# An antibody Fv against a UPF0033 domain protein

The target is a UPF0033 domain-containing protein from Eubacteriales, and the sequence shown may be just one domain of it. The site spans helix, strand and loop residues.

Target sequence: MIDARGLSCPMPVVMVQKAVQNGTPATLEVLLDNPCSVENVTRFAHNSGYAVEVAPADEDEFRLTLRKQ

Starting Fv: VH: QVQLVESGGGVVQPGRSLRLSCAASGFTFSDHRMHWVRQAPGKGLEWVALIRARGGEQYYSDSVKGRFTISRDNSKNTLYLQLKSLRPDDTAVYYCVGQRILPTGPMQVHWGQGTLVTVSS VL: DIQMTQSPSSLSASIGDRVTITCRASRHIDRRLNWYQHKPGRAPKLLIYEAYKLQAGVPSRFSGSGSGTDFTFTISSLQPEDFATYYCQQYDKNSSAFGGGTKVDIK

The two are predicted to dock like this:
């Protein structure tokens, strides 16, 4: 689980990039609270061979589940 | 059909108090954070306060902090603003605003038509 | 509180003109910015959310751009119904703030 809430772009996508590069996990969960970060993480994930599920978390927060294809 | 209907505005003397209400219908009130926004005569829009959807956290602009209290009753679909220690520069139309950011799709934003508060001697 | 500096405060334009309005935030707000249209006697209408995304039912002549601190709102070809006051609005978890507004009048 990566908790990137409260961080400005591009820091959340940088955290996800490092996690994917370090182990190519089959599944990665990310907590975000910034629409810019949702877009950037989704784009990175798709470009890296991951499917992305986006679900609401707490009020105006989002849980992204990245699953390697 | 979405509606937000404000009430409780009126004319009051400086130093007095008022309580505003906003009745919501046509959307899931408990999923929306709620705001009060005001517009003084001849002036622009000014954010006043917000309350989170669950009602546990409230935030205020510096201009009203310590004098105004925002609250909500999700069982009655109603938002409140308690205005204390009113000053002439609190004179404005007060709008009730609902907001929800979806994980995908357009932002949900709902505005009432406003209620007038006049603070004068 | 975040300060939103909106300019110009007013402008005069003719039907068909390109209109540009700017907002600057006192700190980095990513894309957490809305653009509203406000006409007398009516509630404000949201046109653009997240700096550049067009709200449903809003004509494509309206657009927004920017990220961080500097934001731009554009009407590509002004129409008679576009004479109004326009506001930028910053939002986050704990606060919001509006720009001072831009009144767009007929020339």

HC and LC mark the binder's heavy and light chains, and numbering is sequential along each chain. All structures and binding effects here are computed, not measured in a laboratory.

At the start, the HC loops meet target E59, D60, V54 and F62. The LC loops meet target S8, C9, D33 to P35, E39 and E61. Each step mutates the baseline, meaning the best design so far.

## The acidic loop and the helix

Step 1. In which direction does HC R52→N / HC P103→I / LC R32→Q push binding?

Result: Downward, by prediction, so the starting design remains the baseline. LC R32 makes a salt bridge and a backbone hydrogen bond with target D33, which neutral glutamine trades for a hydrogen bond to target N34. HC N52 still lies against target E59 and adds a hydrogen bond, while HC I103 covers target V54 and F62 as proline does. Elsewhere, HC R33 loses its salt bridge to target E59, and HC I101 leaves target D60. Lost charge pairing may outweigh the new contacts, but no mutation is tested alone.

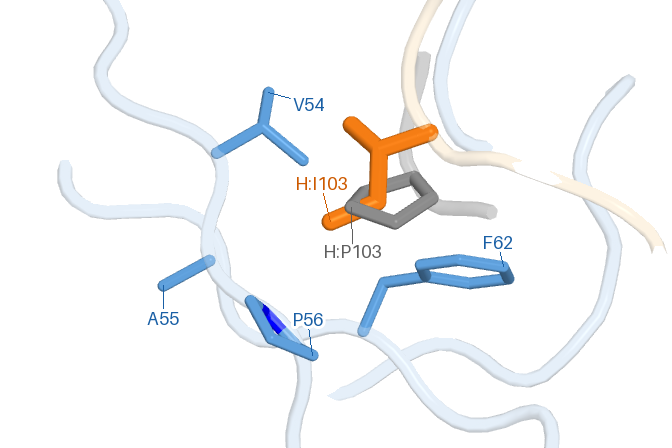
HC P103→I beside target V54, A55, P56 and F62, with the old side chain gray, the new one orange and the target's residues blue. In every panel, a dashed line is a polar contact in that particular model; some don't hold up in repeat predictions, and the text doesn't count them.

Step 2. If the HC A53→Q / LC E50→Y variant were made, would it lose grip on the target?

Result: No, its predicted grip tightens, and both mutations enter the baseline. HC Q53 keeps alanine's contacts with target E59, and its longer, polar side chain adds a hydrogen bond to target D60. LC Y50 still rests on target P35, without placing a negative charge near target E39. HC R54 also engages target E59, salt bridge included, while HC R33 lets go of that residue and HC I101 leaves target D60. Either mutation could account for the gain.

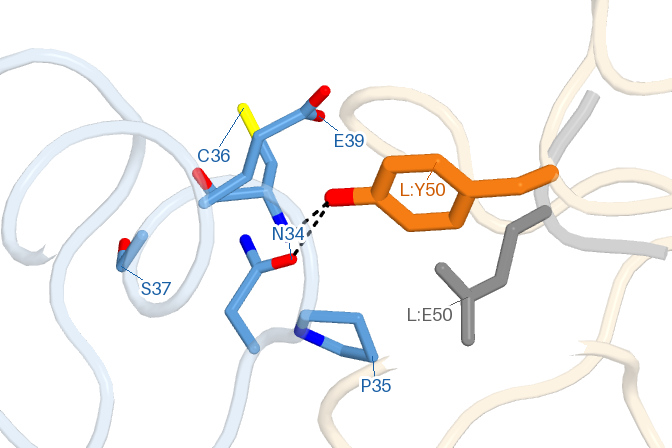
LC E50→Y beside target N34, P35, C36, S37 and E39.

Step 3. Does HC R52→N / LC R32→H reduce binding to the target?

Result: Yes, predicted binding falls sharply, and the baseline stands. In the baseline, HC R52 forms salt bridges with target E59 and D60, and LC R32 with target D33. The variant cannot be placed reliably, so its contacts are unknown. Asparagine and histidine are shorter than arginine and largely uncharged, which plausibly weakens both chains' hold on these acids.

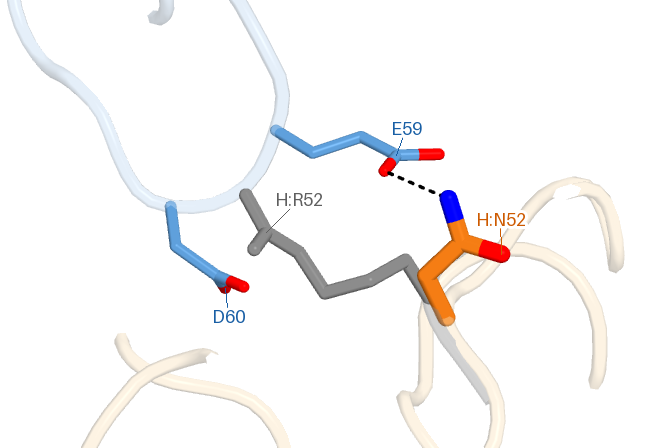
HC R52→N with target E59 and D60.

Step 4. Does HC R54→K / LC D30→H reduce the binder's affinity for the target?

Result: Yes, computed affinity drops, and neither mutation is kept. HC K54 retains the backbone hydrogen bond to target E59 but loses arginine's packing and its salt bridges to target D58 and E59, despite having the same charge. LC D30 contacts target S8 and N34, whereas histidine turns to target G6. The hydrogen bond from LC Y52 to target E39 also disappears, as does the contact of HC I101 with target P35. Either mutation may be responsible.

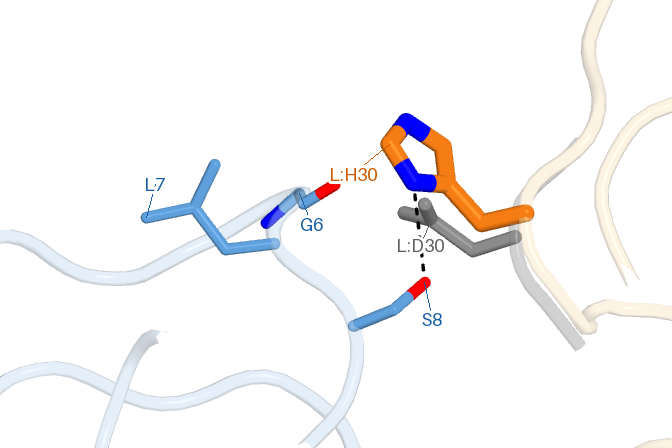
LC D30→H near target G6, L7 and S8, with the old binder laid onto the new pose.

Step 5. Would you expect HC R52→P / LC Y50→K to destabilise the complex?

Result: Yes, it is predicted to be greatly destabilised, so the baseline is unchanged. No dependable arrangement emerges for this variant. Proline cannot reproduce the salt bridges from HC R52 to target E59 and D60, and it may distort the loop. Lysine replaces the ring that LC Y50 sets against target P35, though its share of the loss is unknown.

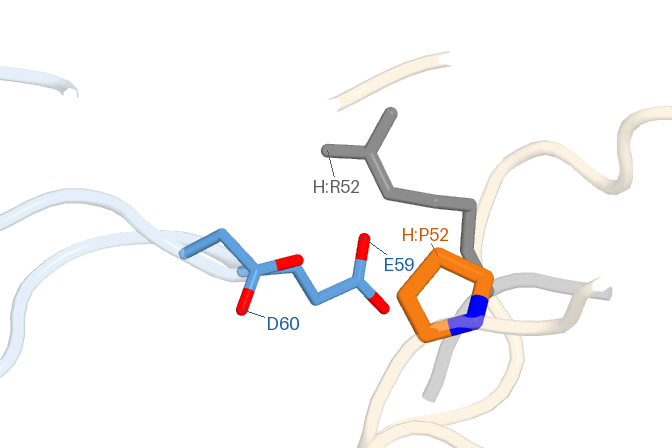
HC R52→P with target E59 and D60.

Step 6. Which way does HC R52→Y / LC R32→K / LC Y50→R move binding?

Result: Steeply downward in the prediction, and all three are discarded. The old side chains contact target E59 and D60, D33, and P35 respectively, but the new complex is too uncertain to read. Tyrosine offers the acidic loop bulk without charge, and lysine lacks the broad hydrogen-bonding group of arginine. Both are possible causes, as is the new charge at LC 50.

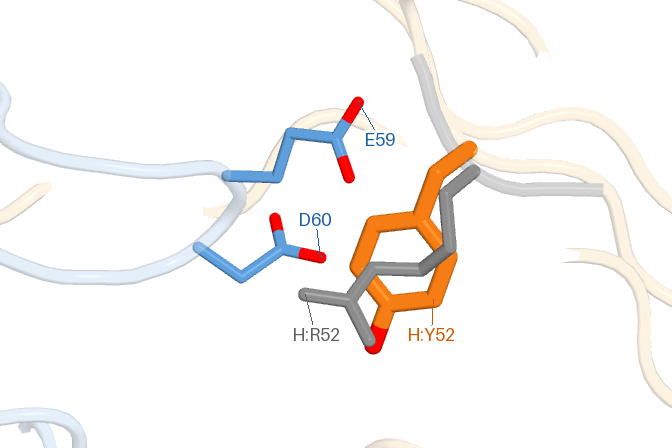
HC R52→Y near target E59 and D60, with the variant laid onto the earlier design's pose.

## CDR-H3 and the surrounding loops

Step 7. Would the HC Q53→V / HC L102→Y / LC Y50→E variant lose grip on the target?

Result: Yes, its modelled grip loosens, and the baseline stays. Valine cannot make the side-chain hydrogen bond from HC Q53 to target D60. HC R54 also loses its contacts with target E59, although HC R33 regains a salt bridge there. HC Y102, like leucine, only grazes target P35 and F62. LC E50 stays on target P35 and brings negative charge back near target E39. This step cannot separate these effects.

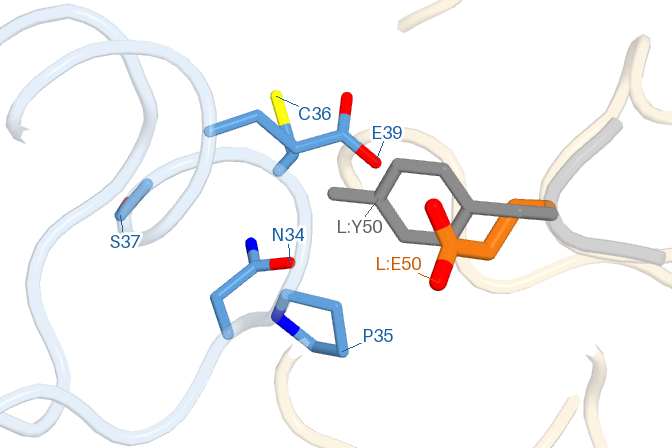
LC Y50→E beside target N34, P35, C36, S37 and E39.

Step 8. Does HC L102→R reduce binding to the target?

Result: No, predicted binding roughly holds, and leucine stays in the baseline. Both side chains merely brush target P35 and F62, which probably explains why such different chemistry matters so little.

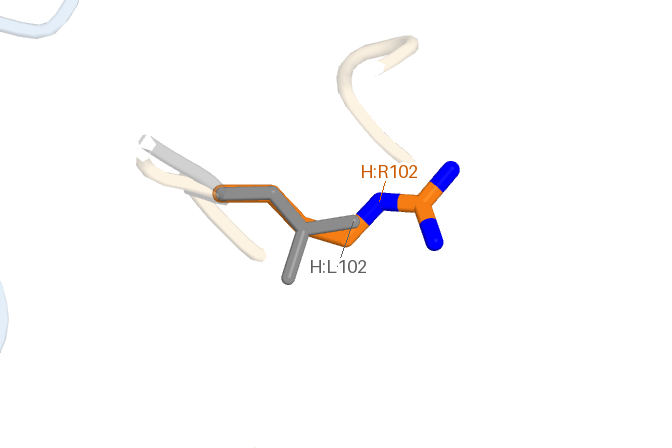
HC L102→R, with no target residue close enough to be drawn.

Step 9. Does HC P103→A / HC Q108→E / LC Y52→R lower the binder's affinity?

Result: No, predicted affinity rises, and all three join the baseline. HC A103 keeps proline's packing against target V38 and F62 but gives up target V54. HC 108 has no lasting target contact before or after, and LC R52 loses tyrosine's hydrogen bond to target E39. The gains appear at unchanged residues: LC R31 meets target C36 and forms a salt bridge with target E39, while LC R32 settles against target N34. The binder may sit a little differently, but which mutation causes that is unresolved.

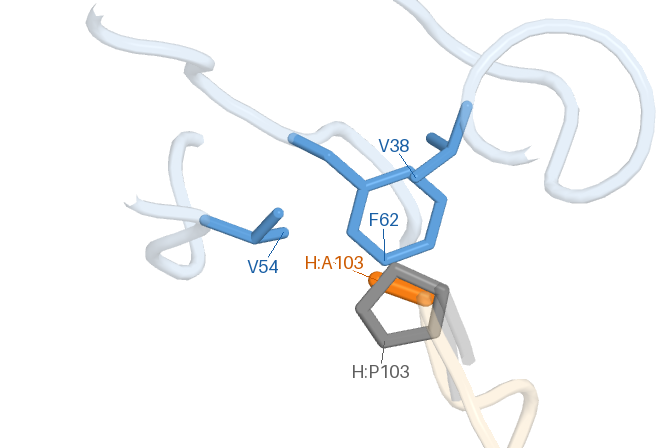
HC P103→A beside target V38, V54 and F62.

## CDR-H2 and the hydrophobic patch

Step 10. Would you expect HC R52→E to destabilise the complex?

Result: Yes, severe destabilisation is predicted, and arginine is retained. HC R52 lies against target E59, bonds to its backbone and pairs with its charge. With glutamate, no trustworthy binding position is found. This lone mutation shows that the position matters, most likely because an acid here repels target E59 and D60.

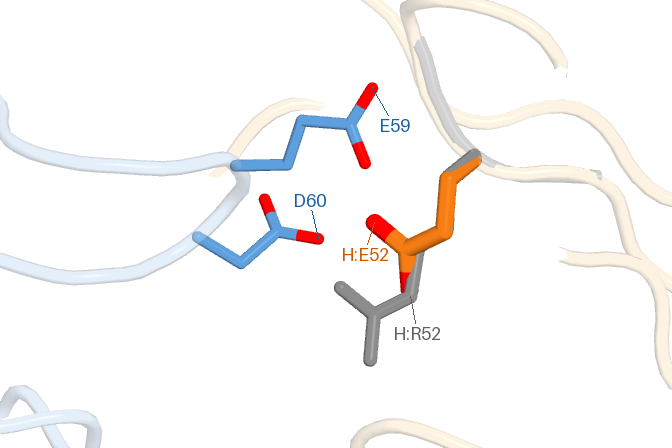
HC R52→E near target E59 and D60, with the variant laid onto the earlier design's pose.

Step 11. In which direction does HC Q53→A / HC A103→P / HC E108→Q push binding?

Result: Far downward, as computed, so this return to the starting HC is dropped. HC A53 lacks the hydrogen bond to target D60, and HC P103 touches target V54 and F62 instead of V38 and F62. HC 108 still has no stable contact. HC R54 releases target E59, and new contacts from HC R33, R52 and I101 apparently fail to compensate. Together with steps 2 and 7, this suggests that HC Q53 helps position HC R54, though it never changes alone.

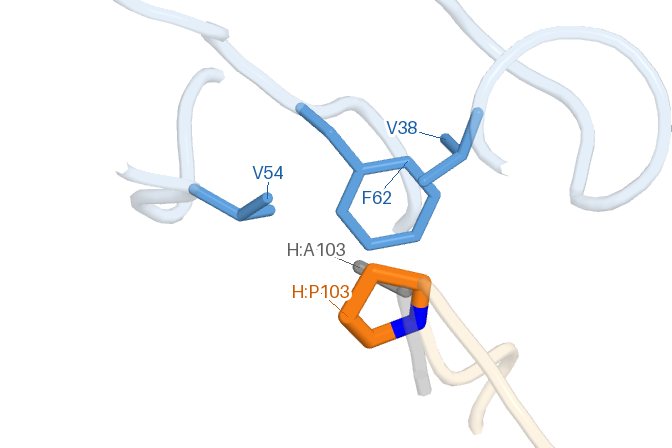
HC A103→P beside target V38, V54 and F62.

Step 12. If HC L102→R were made in the current baseline, would the binder lose grip?

Result: No, its expected grip is about the same, and the mutation is not carried forward. As in step 8, either residue only skims target P35 and F62. Extra positive charge seems to offer little without an acidic partner in reach.

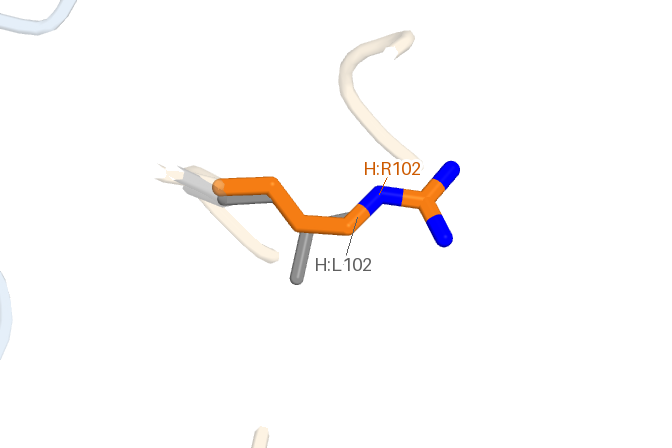
HC L102→R, with no target residue near enough to appear.

Step 13. Does HC A103→M / LC D30→S reduce binding to the target?

Result: Yes, predicted binding is much weaker, and the baseline stands. The variant's placement is too doubtful to assign contacts. Methionine may crowd target V38 and F62, where alanine fits. Serine may fail to keep the hydrogen bonds from LC D30 to target N34 and the backbone of target C9. Either change could be enough.

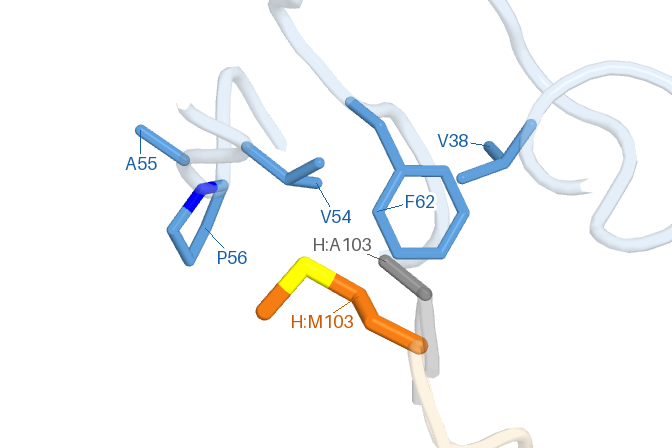
HC A103→M beside target V38, V54, A55, P56 and F62.

## Around target P35

Step 14. Does HC I101→Y reduce the binder's affinity for the target?

Result: Yes, modelled affinity falls a long way, so isoleucine stays. HC I101 sits against target P35, whereas tyrosine lies against target D60. The likely cost is exchanging a well-matched nonpolar contact for a bulky ring beside an acid.

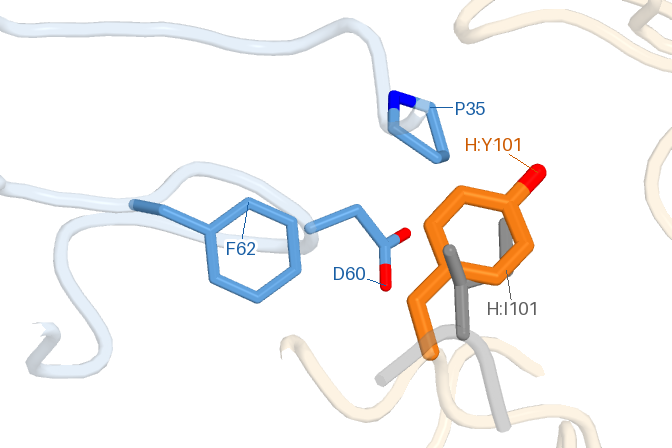
HC I101→Y with target P35, D60 and F62.

Step 15. Would you expect LC Y50→E to destabilise the complex?

Result: No, the complex is predicted to be stabilised, and the variant becomes the baseline. LC E50 keeps the contact with target P35 and adds a hydrogen bond to the backbone of target C36, which may outweigh the like charge of nearby target E39. That bond is absent at the start and in step 7, so glutamate's value may depend on the surrounding mutations. This also cautions against crediting tyrosine for step 2.

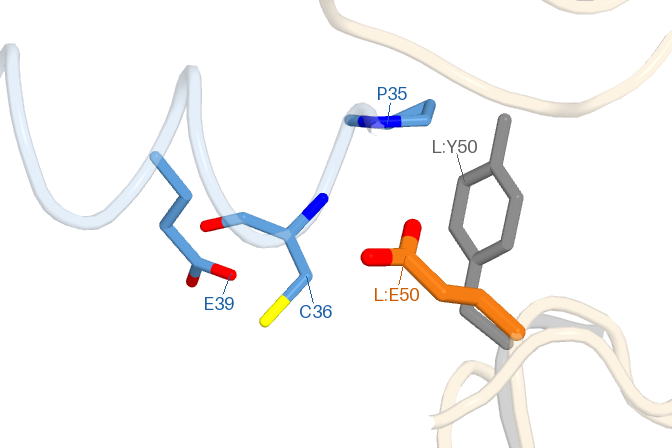
LC Y50→E beside target P35, C36 and E39.

## The whole interface

The best design comes from step 15 and is predicted to bind far better than the start. It carries HC A53→Q / HC P103→A / HC Q108→E / LC Y52→R, with LC 50 back at its original glutamate.

Final Fv: VH: QVQLVESGGGVVQPGRSLRLSCAASGFTFSDHRMHWVRQAPGKGLEWVALIRQRGGEQYYSDSVKGRFTISRDNSKNTLYLQLKSLRPDDTAVYYCVGQRILATGPMEVHWGQGTLVTVSS VL: DIQMTQSPSSLSASIGDRVTITCRASRHIDRRLNWYQHKPGRAPKLLIYEARKLQAGVPSRFSGSGSGTDFTFTISSLQPEDFATYYCQQYDKNSSAFGGGTKVDIK

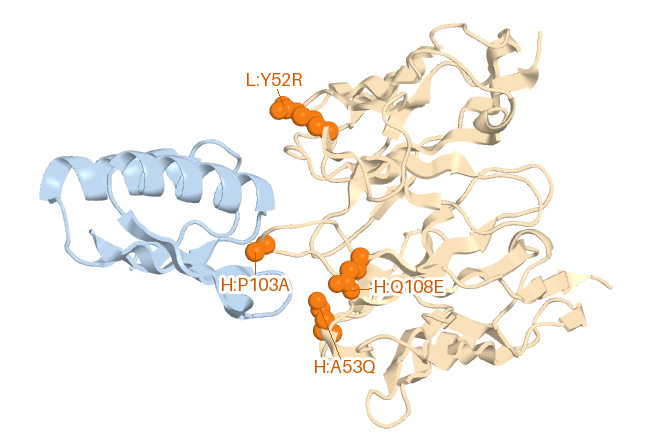
The final complex, with the target pale blue, the binder pale orange and the side chains that differ from the start as orange spheres.

The predictions favor positive side chains placed directly against the target's acids: HC R33, R52 and R54 at target D58 to D60, LC R32 and K93 at target D33 and E61, and LC R31 and K53 at target E39. Of these, only HC R52 is tested alone. They also favor hydrogen-bonding partners, with HC Q53 facing target D60, LC D30 facing target C9 and N34, and LC E50 facing target C36.

The nonpolar contacts appear to suit modest side chains: isoleucine at HC 101 on target P35 and, less certainly, alanine at HC 103 on target V38 and F62. HC 102 tolerates arginine, while the separate contributions of HC E108 and LC R52 remain unknown.

The predictions argue most clearly against an acid at HC 52 and tyrosine at HC 101. On the weaker evidence of combined mutations, they also discourage replacing HC Q53, HC R54, LC D30 or LC R32, or enlarging HC 103.